# Reviewing a minibinder against a RelE/StbE family toxin

The starting design is an 80-residue helical minibinder set against a bacterial addiction module toxin of the RelE/StbE family. All structures and binding outcomes here come from computation, and none has been measured.

Target sequence: MVRINWTDQAVYDLKEIADFISKDSVKYARFQVKRLKTRTDILKTNPFSGQNTDFFNDKTIRQLTEGSYIIIYKIINESRIDILTVHHTARNLNKRNLGL

Starting design: MSLAEVVKRLDRVKEKYKKGEKPSRELLIYLMIKLYLMESNYPTKEARKIARRYLKRIAKYEEELDREERRRRRRRKRKQ

Predicted complex (target, then binder):
Amino acid sequence: MVRINWTDQAVYDLKEIADFISKDSVKYARFQVKRLKTRTDILKTNPFSGQNTDFFNDKTIRQLTEGSYIIIYKIINESRIDILTVHHTARNLNKRNLGL
Amino acid sequence: MSLAEVVKRLDRVKEKYKKGEKPSRELLIYLMIKLYLMESNYPTKEARKIARRYLKRIAKYEEELDREERRRRRRRKRKQ
């Protein structure tokens, strides 16, 4: 079974999302964090289920969509996946924001 | 950060709260995130139960902070 590791950047991204939402609703902030985390559970059994991203020209870097968010992950090896970042969907996604 | 480290920080929050030092919402949210993200890495069912117990404690602190904020709003409205 594959282990999912959330990088420091991905943890920071979740914190930023939750902090923003919590100004209006801490309950909804908790719900969104749980929802984003739960979305990644499929990767434990199906690492390649996400969509390939041509941007990196690397079949091991893939993405999942959950609501208004994109979860970018990398298949590190047969036992480990890293969640690299969580980003609001494509309206603001450009090269400058992908960890150049 | 390990589960034990998150637990220790929340126990310190409890001690500070007894002395009147309220935790920030930002700290509580961060610790909640760490507990959720560590769930798949918990080695035993007992560790998962501990994590859920501390998540409930965080929720209680958030409710207490909300109640205190509402009381402060009522005081300000009476002064106006």

The binder's second helix supplies most of the interface. Its I29, M32, I33 and L37 rest against a largely nonpolar patch formed by the target's W6, L14, A18 and V33 and the stems of nearby basic side chains. Around them, binder R25 meets target V26, Y30 meets target K15, Y36 meets target K34, and E39 forms a salt bridge with target K37. Binder N41, in the following loop, lies against target R3, while E62 in the third helix touches target V26 and pairs with target R30.

Each mutant is built from, and compared with, the parent sequence, meaning the best design up to that point.

## Y36H/S40D

Y36H/S40D leaves predicted binding about the same. Binder Y36 lay against target K34, whereas the smaller histidine only grazes target K37. Binder S40 was at the edge of contact with target K37 and K44, and aspartate forms salt bridges with both, but also comes close to the like charge of target D41. Gains and costs may cancel, and the parent sequence stays.

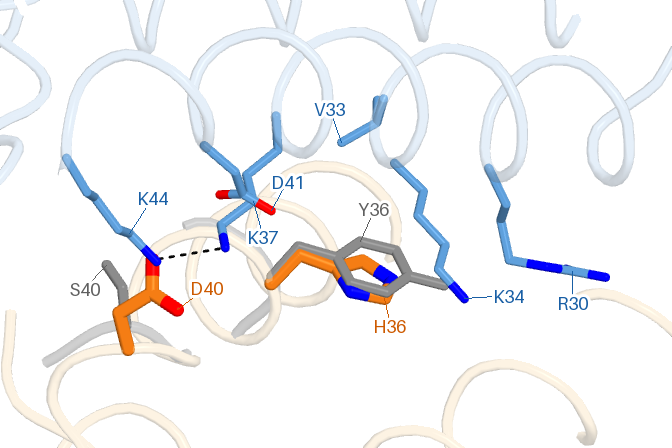
Binder mutations S40D and Y36H near target K34, K37, D41 and K44, with old side chains in gray, new ones in orange and target residues in blue. Only one of the repeated predictions is pictured each time, with dashes for its possible hydrogen bonds; the text goes by what most predictions agree on, which may be fewer bonds.

## N41L/E62Y

N41L/E62Y is strongly disfavored by the calculation. The mutant cannot be placed reliably on the target, so its contacts are unknown. It replaces the polar loop residue beside target R3 with leucine, and the acid paired with target R30 with a bulky ring. Either could be responsible, and neither is kept.

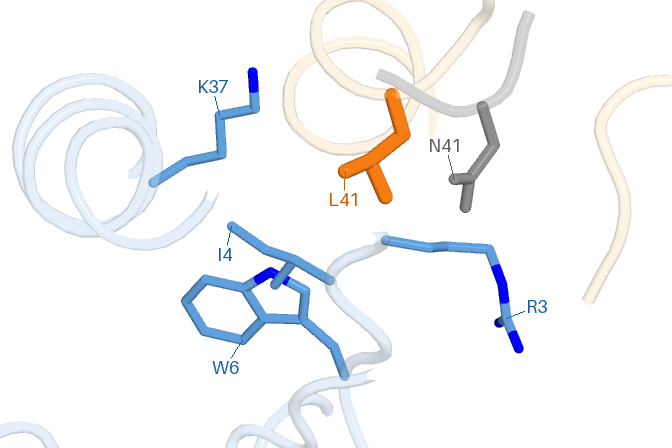
N41L near target R3, I4, W6 and K37, with the mutant laid onto the parent's pose.

## Y36E/E62S

Y36E/E62S is predicted to strengthen binding greatly. Binder position 36 trades a ring lying on target K34 for an acid in light contact with target K34 and K37. Serine at binder position 62 still touches target V26 but gives up the salt bridge to target R30. Elsewhere, binder R25 and I29 reach target S22, and binder D66 gains a hydrogen bond to target S25.

An acid plausibly suits the neighboring lysines, and the small serine may let the third helix settle closer, though the two effects cannot be separated. This mutant becomes the parent sequence.

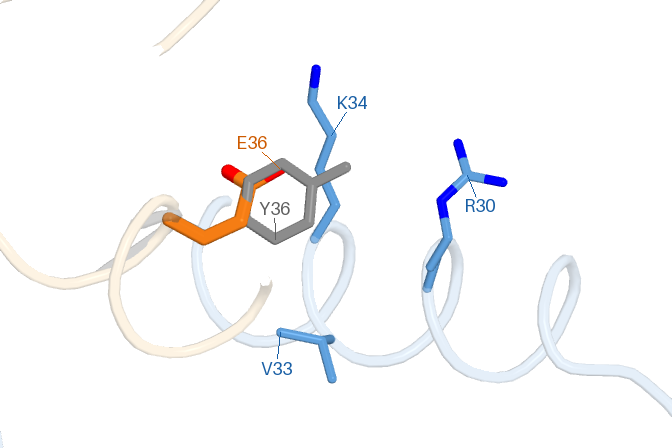
Y36E beside target R30, V33 and K34.

## E26D/I29L

E26D/I29L is inferior by the score. Binder E26 only brushed target K15 and D19; aspartate makes a salt bridge to the lysine but sits near the negative charge of target D19. At binder position 29, leucine keeps target A18 and exchanges target S22 for K15. Charge repulsion or the altered branching of the side chain may outweigh the new ion pair, and both mutations are dropped.

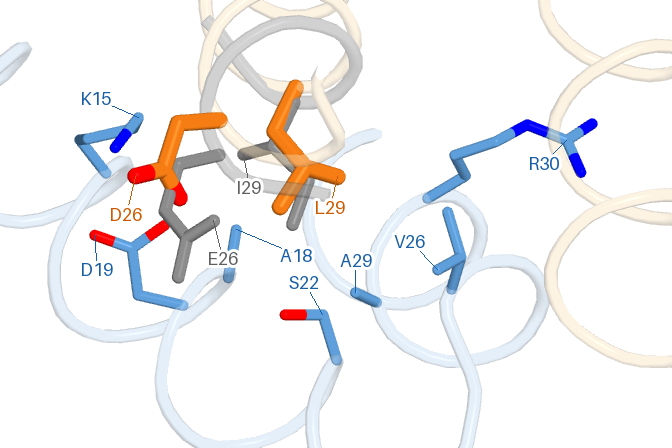
I29L and E26D facing target K15, A18, D19 and S22.

## R25P/Y30E

R25P/Y30E is favored by the calculation. Proline at binder position 25 holds the contact with target V26 but loses target S22, as does binder I29. Glutamate at binder position 30 lies against target K15, as the tyrosine did.

No contact is added, so the explanation may lie elsewhere. Proline often fits the start of a helix, and removing an arginine while adding an acid should complement this basic target face. Both mutations enter the parent sequence.

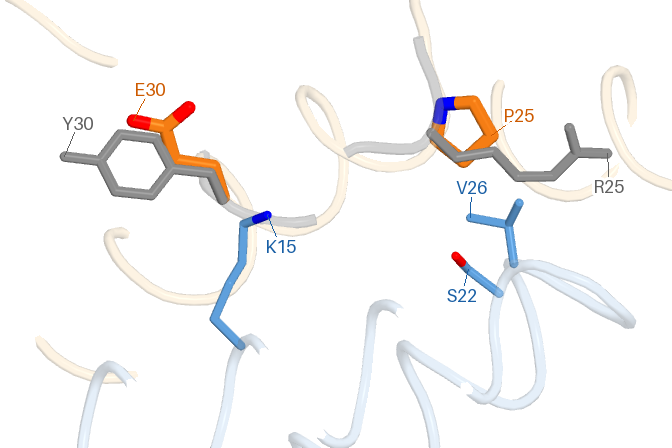
R25P and Y30E with target K15, S22 and V26.

## E36Q/A59W

E36Q/A59W is predicted to weaken binding sharply. Glutamine at binder position 36 skims target R30 and V33 as well as K34 and K37, but has no charge to offer the lysines. Binder A59 scarcely reached target R30, while tryptophan spreads over target K27, R30 and F31. Binder I29 regains target S22, and binder D66 loses its packing against target V26.

The lost charge, or a large ring displacing the third helix, could account for the result. The parent sequence is retained.

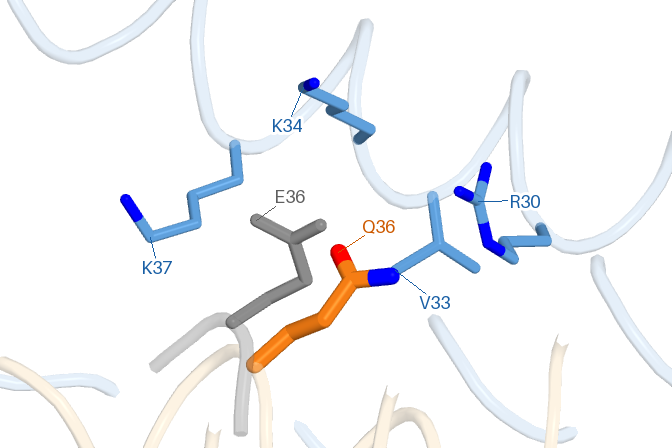
E36Q among target R30, V33, K34 and K37.

## S40W/D66F

S40W/D66F is far inferior by the score. Tryptophan turns the faint contacts of binder position 40 into packing against target I4, K37 and K44. Binder D66, however, had hydrogen bonded to target S25 and to the backbone of target V26 and K27. Phenylalanine can make none of these bonds and merely grazes target D24.

Binder P25 also leaves target V26, although binder E36 gains a salt bridge to target R30. Losing the aspartate's network seems the likelier cost, and neither mutation is carried forward.

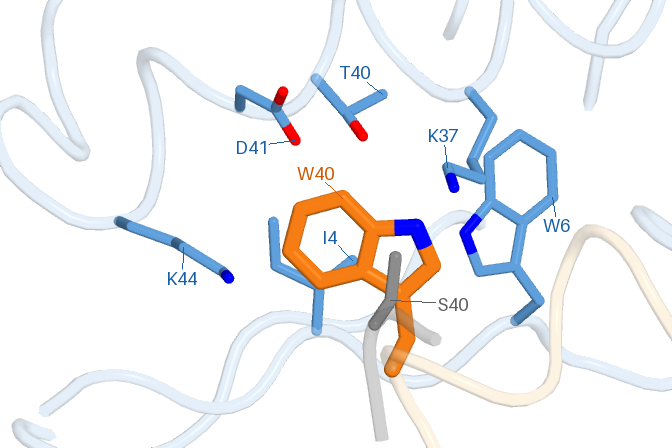
S40W beside target I4, K37 and K44.

## L10I/E36Y

L10I/E36Y is disfavored by the calculation. Binder position 10, in the first helix, has no lasting contact with the target as either residue. The restored tyrosine at binder position 36 lies against target V33 and K34, more fully engaged than the glutamate was. This suggests that charge matters more than coverage here, although L10I could affect the binder's own fold. The parent sequence stands.

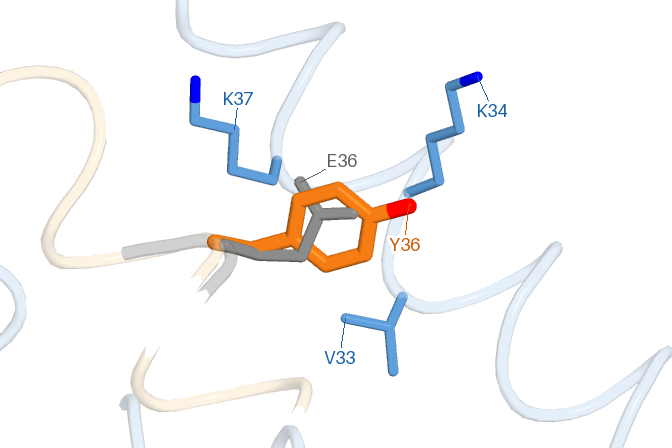
E36Y next to target V33, K34 and K37.

## E26P/A51I

E26P/A51I is predicted to strengthen binding. Proline at binder position 26 brushes target K15 and D19 just as glutamate did, and binder position 51, in the third helix, stays clear of the target. The gains appear further along the second helix, where binder E36 now packs and forms a salt bridge with target K37, and binder S40 makes a backbone-mediated hydrogen bond with target K44.

The mutated residues' own contacts do not explain this. Proline may steady the start of the helix and relieve repulsion from target D19, or isoleucine may improve packing within the binder. The pair joins the parent sequence.

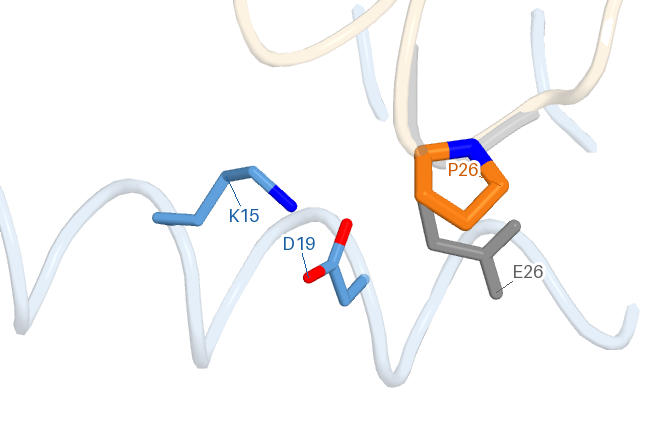
E26P near target K15 and D19.

## I29A/I33V

I29A/I33V is heavily disfavored by the calculation. Alanine at binder position 29 keeps target A18 but no longer reaches K15. Valine at binder position 33 meets the same target L14, K15 and V33 with a smaller side chain. Binder L37 gains target V11 and L14, but binder E36, S40 and Y42 lose contacts with target K37, K44 and M1, respectively.

Shrinking both central residues probably underfills the nonpolar patch and shifts the helix. The isoleucines stay.

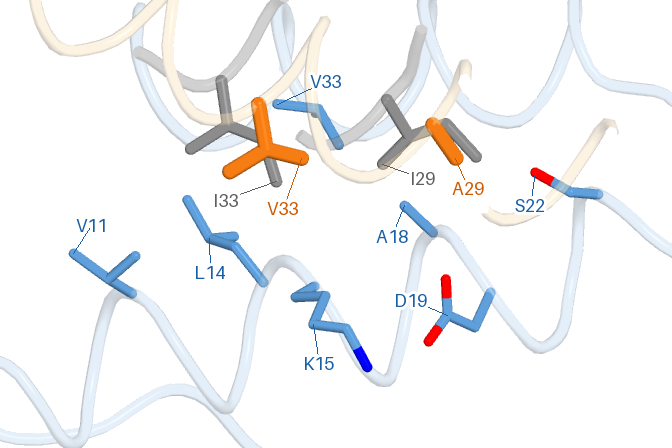
I33V and I29A against target L14, K15, A18 and V33.

## I29G/E36A

I29G/E36A is predicted to weaken binding severely, and the calculation finds no dependable bound arrangement. Glycine removes the binder side chain that covered target K15 and A18, and tends to destabilize helices. Alanine removes the binder acid paired with target K37. Both losses could contribute, and the mutant is set aside.

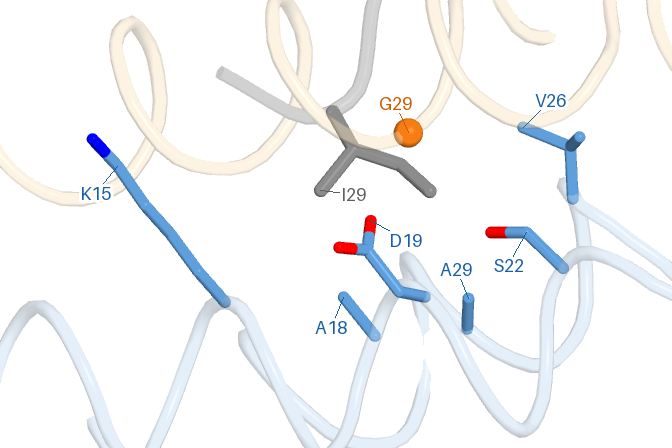
I29G near target K15, A18 and S22.

## L37I/D66Y

L37I/D66Y falls far below the parent sequence by the score. Isoleucine at binder position 37 preserves the contact with target W6. Tyrosine at binder position 66 rests on target S25 but loses the aspartate's hydrogen bonds to the target's S25–K27 stretch. Binder E30 also leaves target K15, and binder Y42 loses contacts with target M1 and V2.

As with phenylalanine, a ring appears to be a poor substitute for a small hydrogen bond acceptor at this position. Neither mutation is adopted.

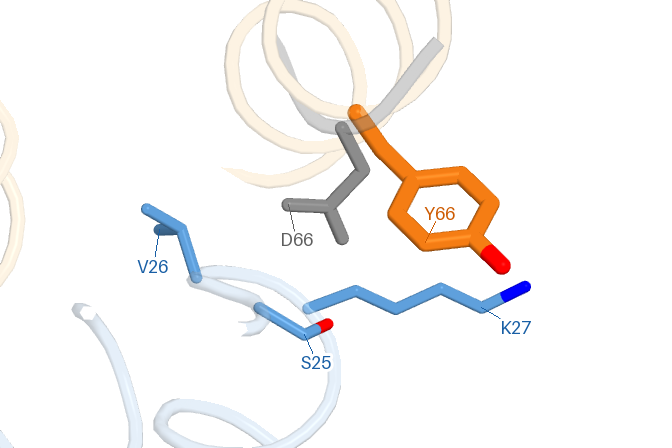
D66Y beside target S25, V26 and K27.

## L37V/K49R

L37V/K49R is roughly level with the parent sequence by the score. Valine at binder position 37 still reaches target W6, and neither lysine nor arginine at binder position 49 engages the target. Binder D66 loses its packing against target V26 at no evident cost.

Tolerance of valine, which branches as isoleucine does, points toward D66Y as the main problem in the previous mutant, without proving it. The parent sequence is unchanged.

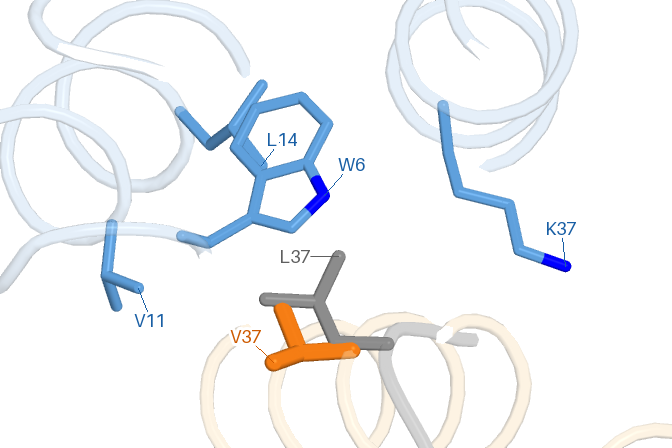
L37V with target W6, V11, L14 and K37.

## M32A/A59K

M32A/A59K makes little difference to predicted binding. Alanine gives up the hold of binder M32 on target R30 and V33, while lysine at binder position 59 lies against target R30, where alanine hardly reached. Binder I58 also meets target R30, binder E36 picks up target V33, and binder I29 gains target A29. Binder S62 loses a hydrogen bond to target R30, and binder D66 its packing with target V26.

Neighboring side chains seem to cover for the missing methionine. With no net gain, the mutations are not kept.

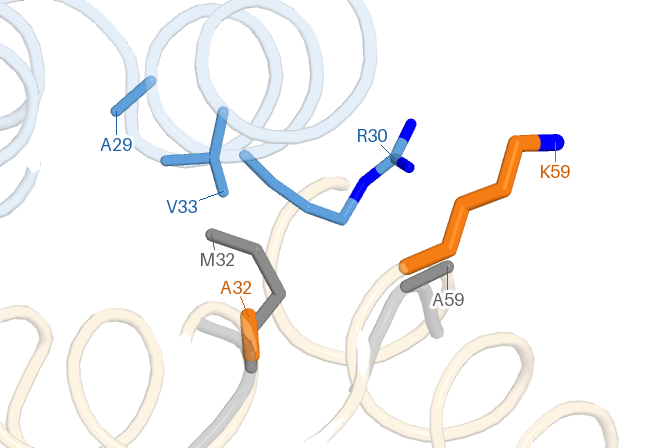
M32A and A59K near target A29, R30 and V33.

## I33L/E36Q

I33L/E36Q is strongly disfavored by the calculation. Leucine at binder position 33 touches the same target L14, K15 and V33. Glutamine at binder position 36 remains against target K37 but loses the salt bridge and the contact with target K34. Binder E39 loses its own salt bridge to target K37, and binder Y42 its packing against target V2.

Leaving that lysine without either acidic partner is a plausible cause, though leucine's different shape may also matter. The parent sequence is kept.

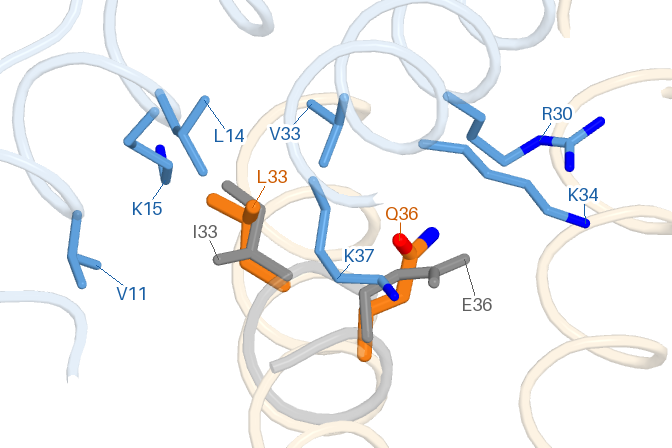
I33L and E36Q facing target L14, K15, V33, K34 and K37.

## I29Y/E39D

I29Y/E39D is predicted to reduce binding substantially. Tyrosine at binder position 29 leaves target K15, extends across target A18, D19 and S22, and hydrogen bonds to D19. The shorter acid at binder position 39 only just reaches target K37 and no longer forms the salt bridge. Binder A59 and E63 gain contacts with target R30 and K27, respectively.

The added contacts apparently cannot offset the lost ion pair, an oversized ring, or both. The mutant is discarded.

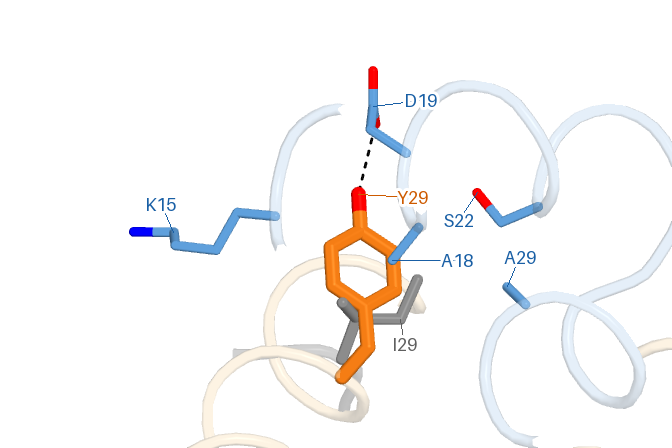
I29Y over target K15, A18, D19 and S22.

## The final design

The best design carries R25P/E26P/Y30E/Y36E/A51I/E62S. It is far superior to the starting design by the score, and its interface is predicted with confidence.

Final sequence: MSLAEVVKRLDRVKEKYKKGEKPSPPLLIELMIKLELMESNYPTKEARKIIRRYLKRIAKYSEELDREERRRRRRRKRKQ

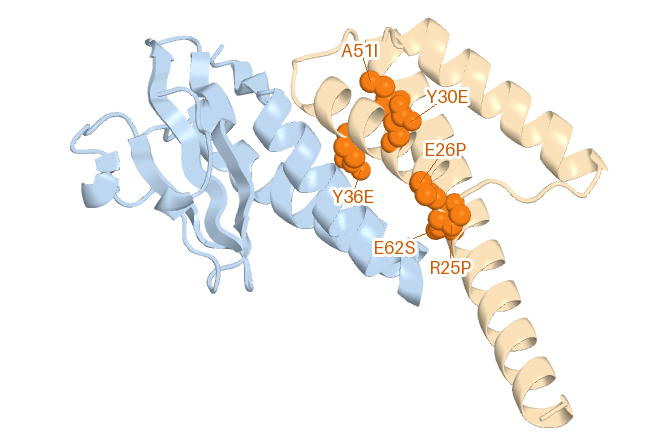
The final complex, with the target in pale blue, the binder in pale orange and side chains that differ from the start as orange spheres.

## What this target wants from a binder

Because the mutations came in pairs, these preferences are inferred from patterns across mutants. The predictions favor a helix with isoleucines at binder positions 29 and 33, covering target L14, K15, A18 and V33. Every mutant that changed either was disfavored. Binder position 37 suits an aliphatic residue against target W6, with valine tolerated, and binder M32 appears replaceable when neighbors compensate.

Around this center, the predictions favor glutamates at binder positions 36 and 39, both paired with target K37, and another at position 30 beside target K15. Prolines at binder positions 25 and 26 accompany gains. On the third helix, the favored arrangement has serine at binder position 62 near target V26 and R30, and aspartate at 66 hydrogen bonding to the target's S25–K27 stretch. It is completed by binder S40 near target K37 and K44, Y42 against the target's N-terminus, and R73 bonded to the backbone of target K23.

The calculations argue against neutralizing binder E36, shortening binder E39, or placing large aromatic rings at binder positions 29, 40, 59, 62 and 66. Added contact area or a new salt bridge is no guarantee of better predicted binding, particularly when an acid lands beside target D19 or D41.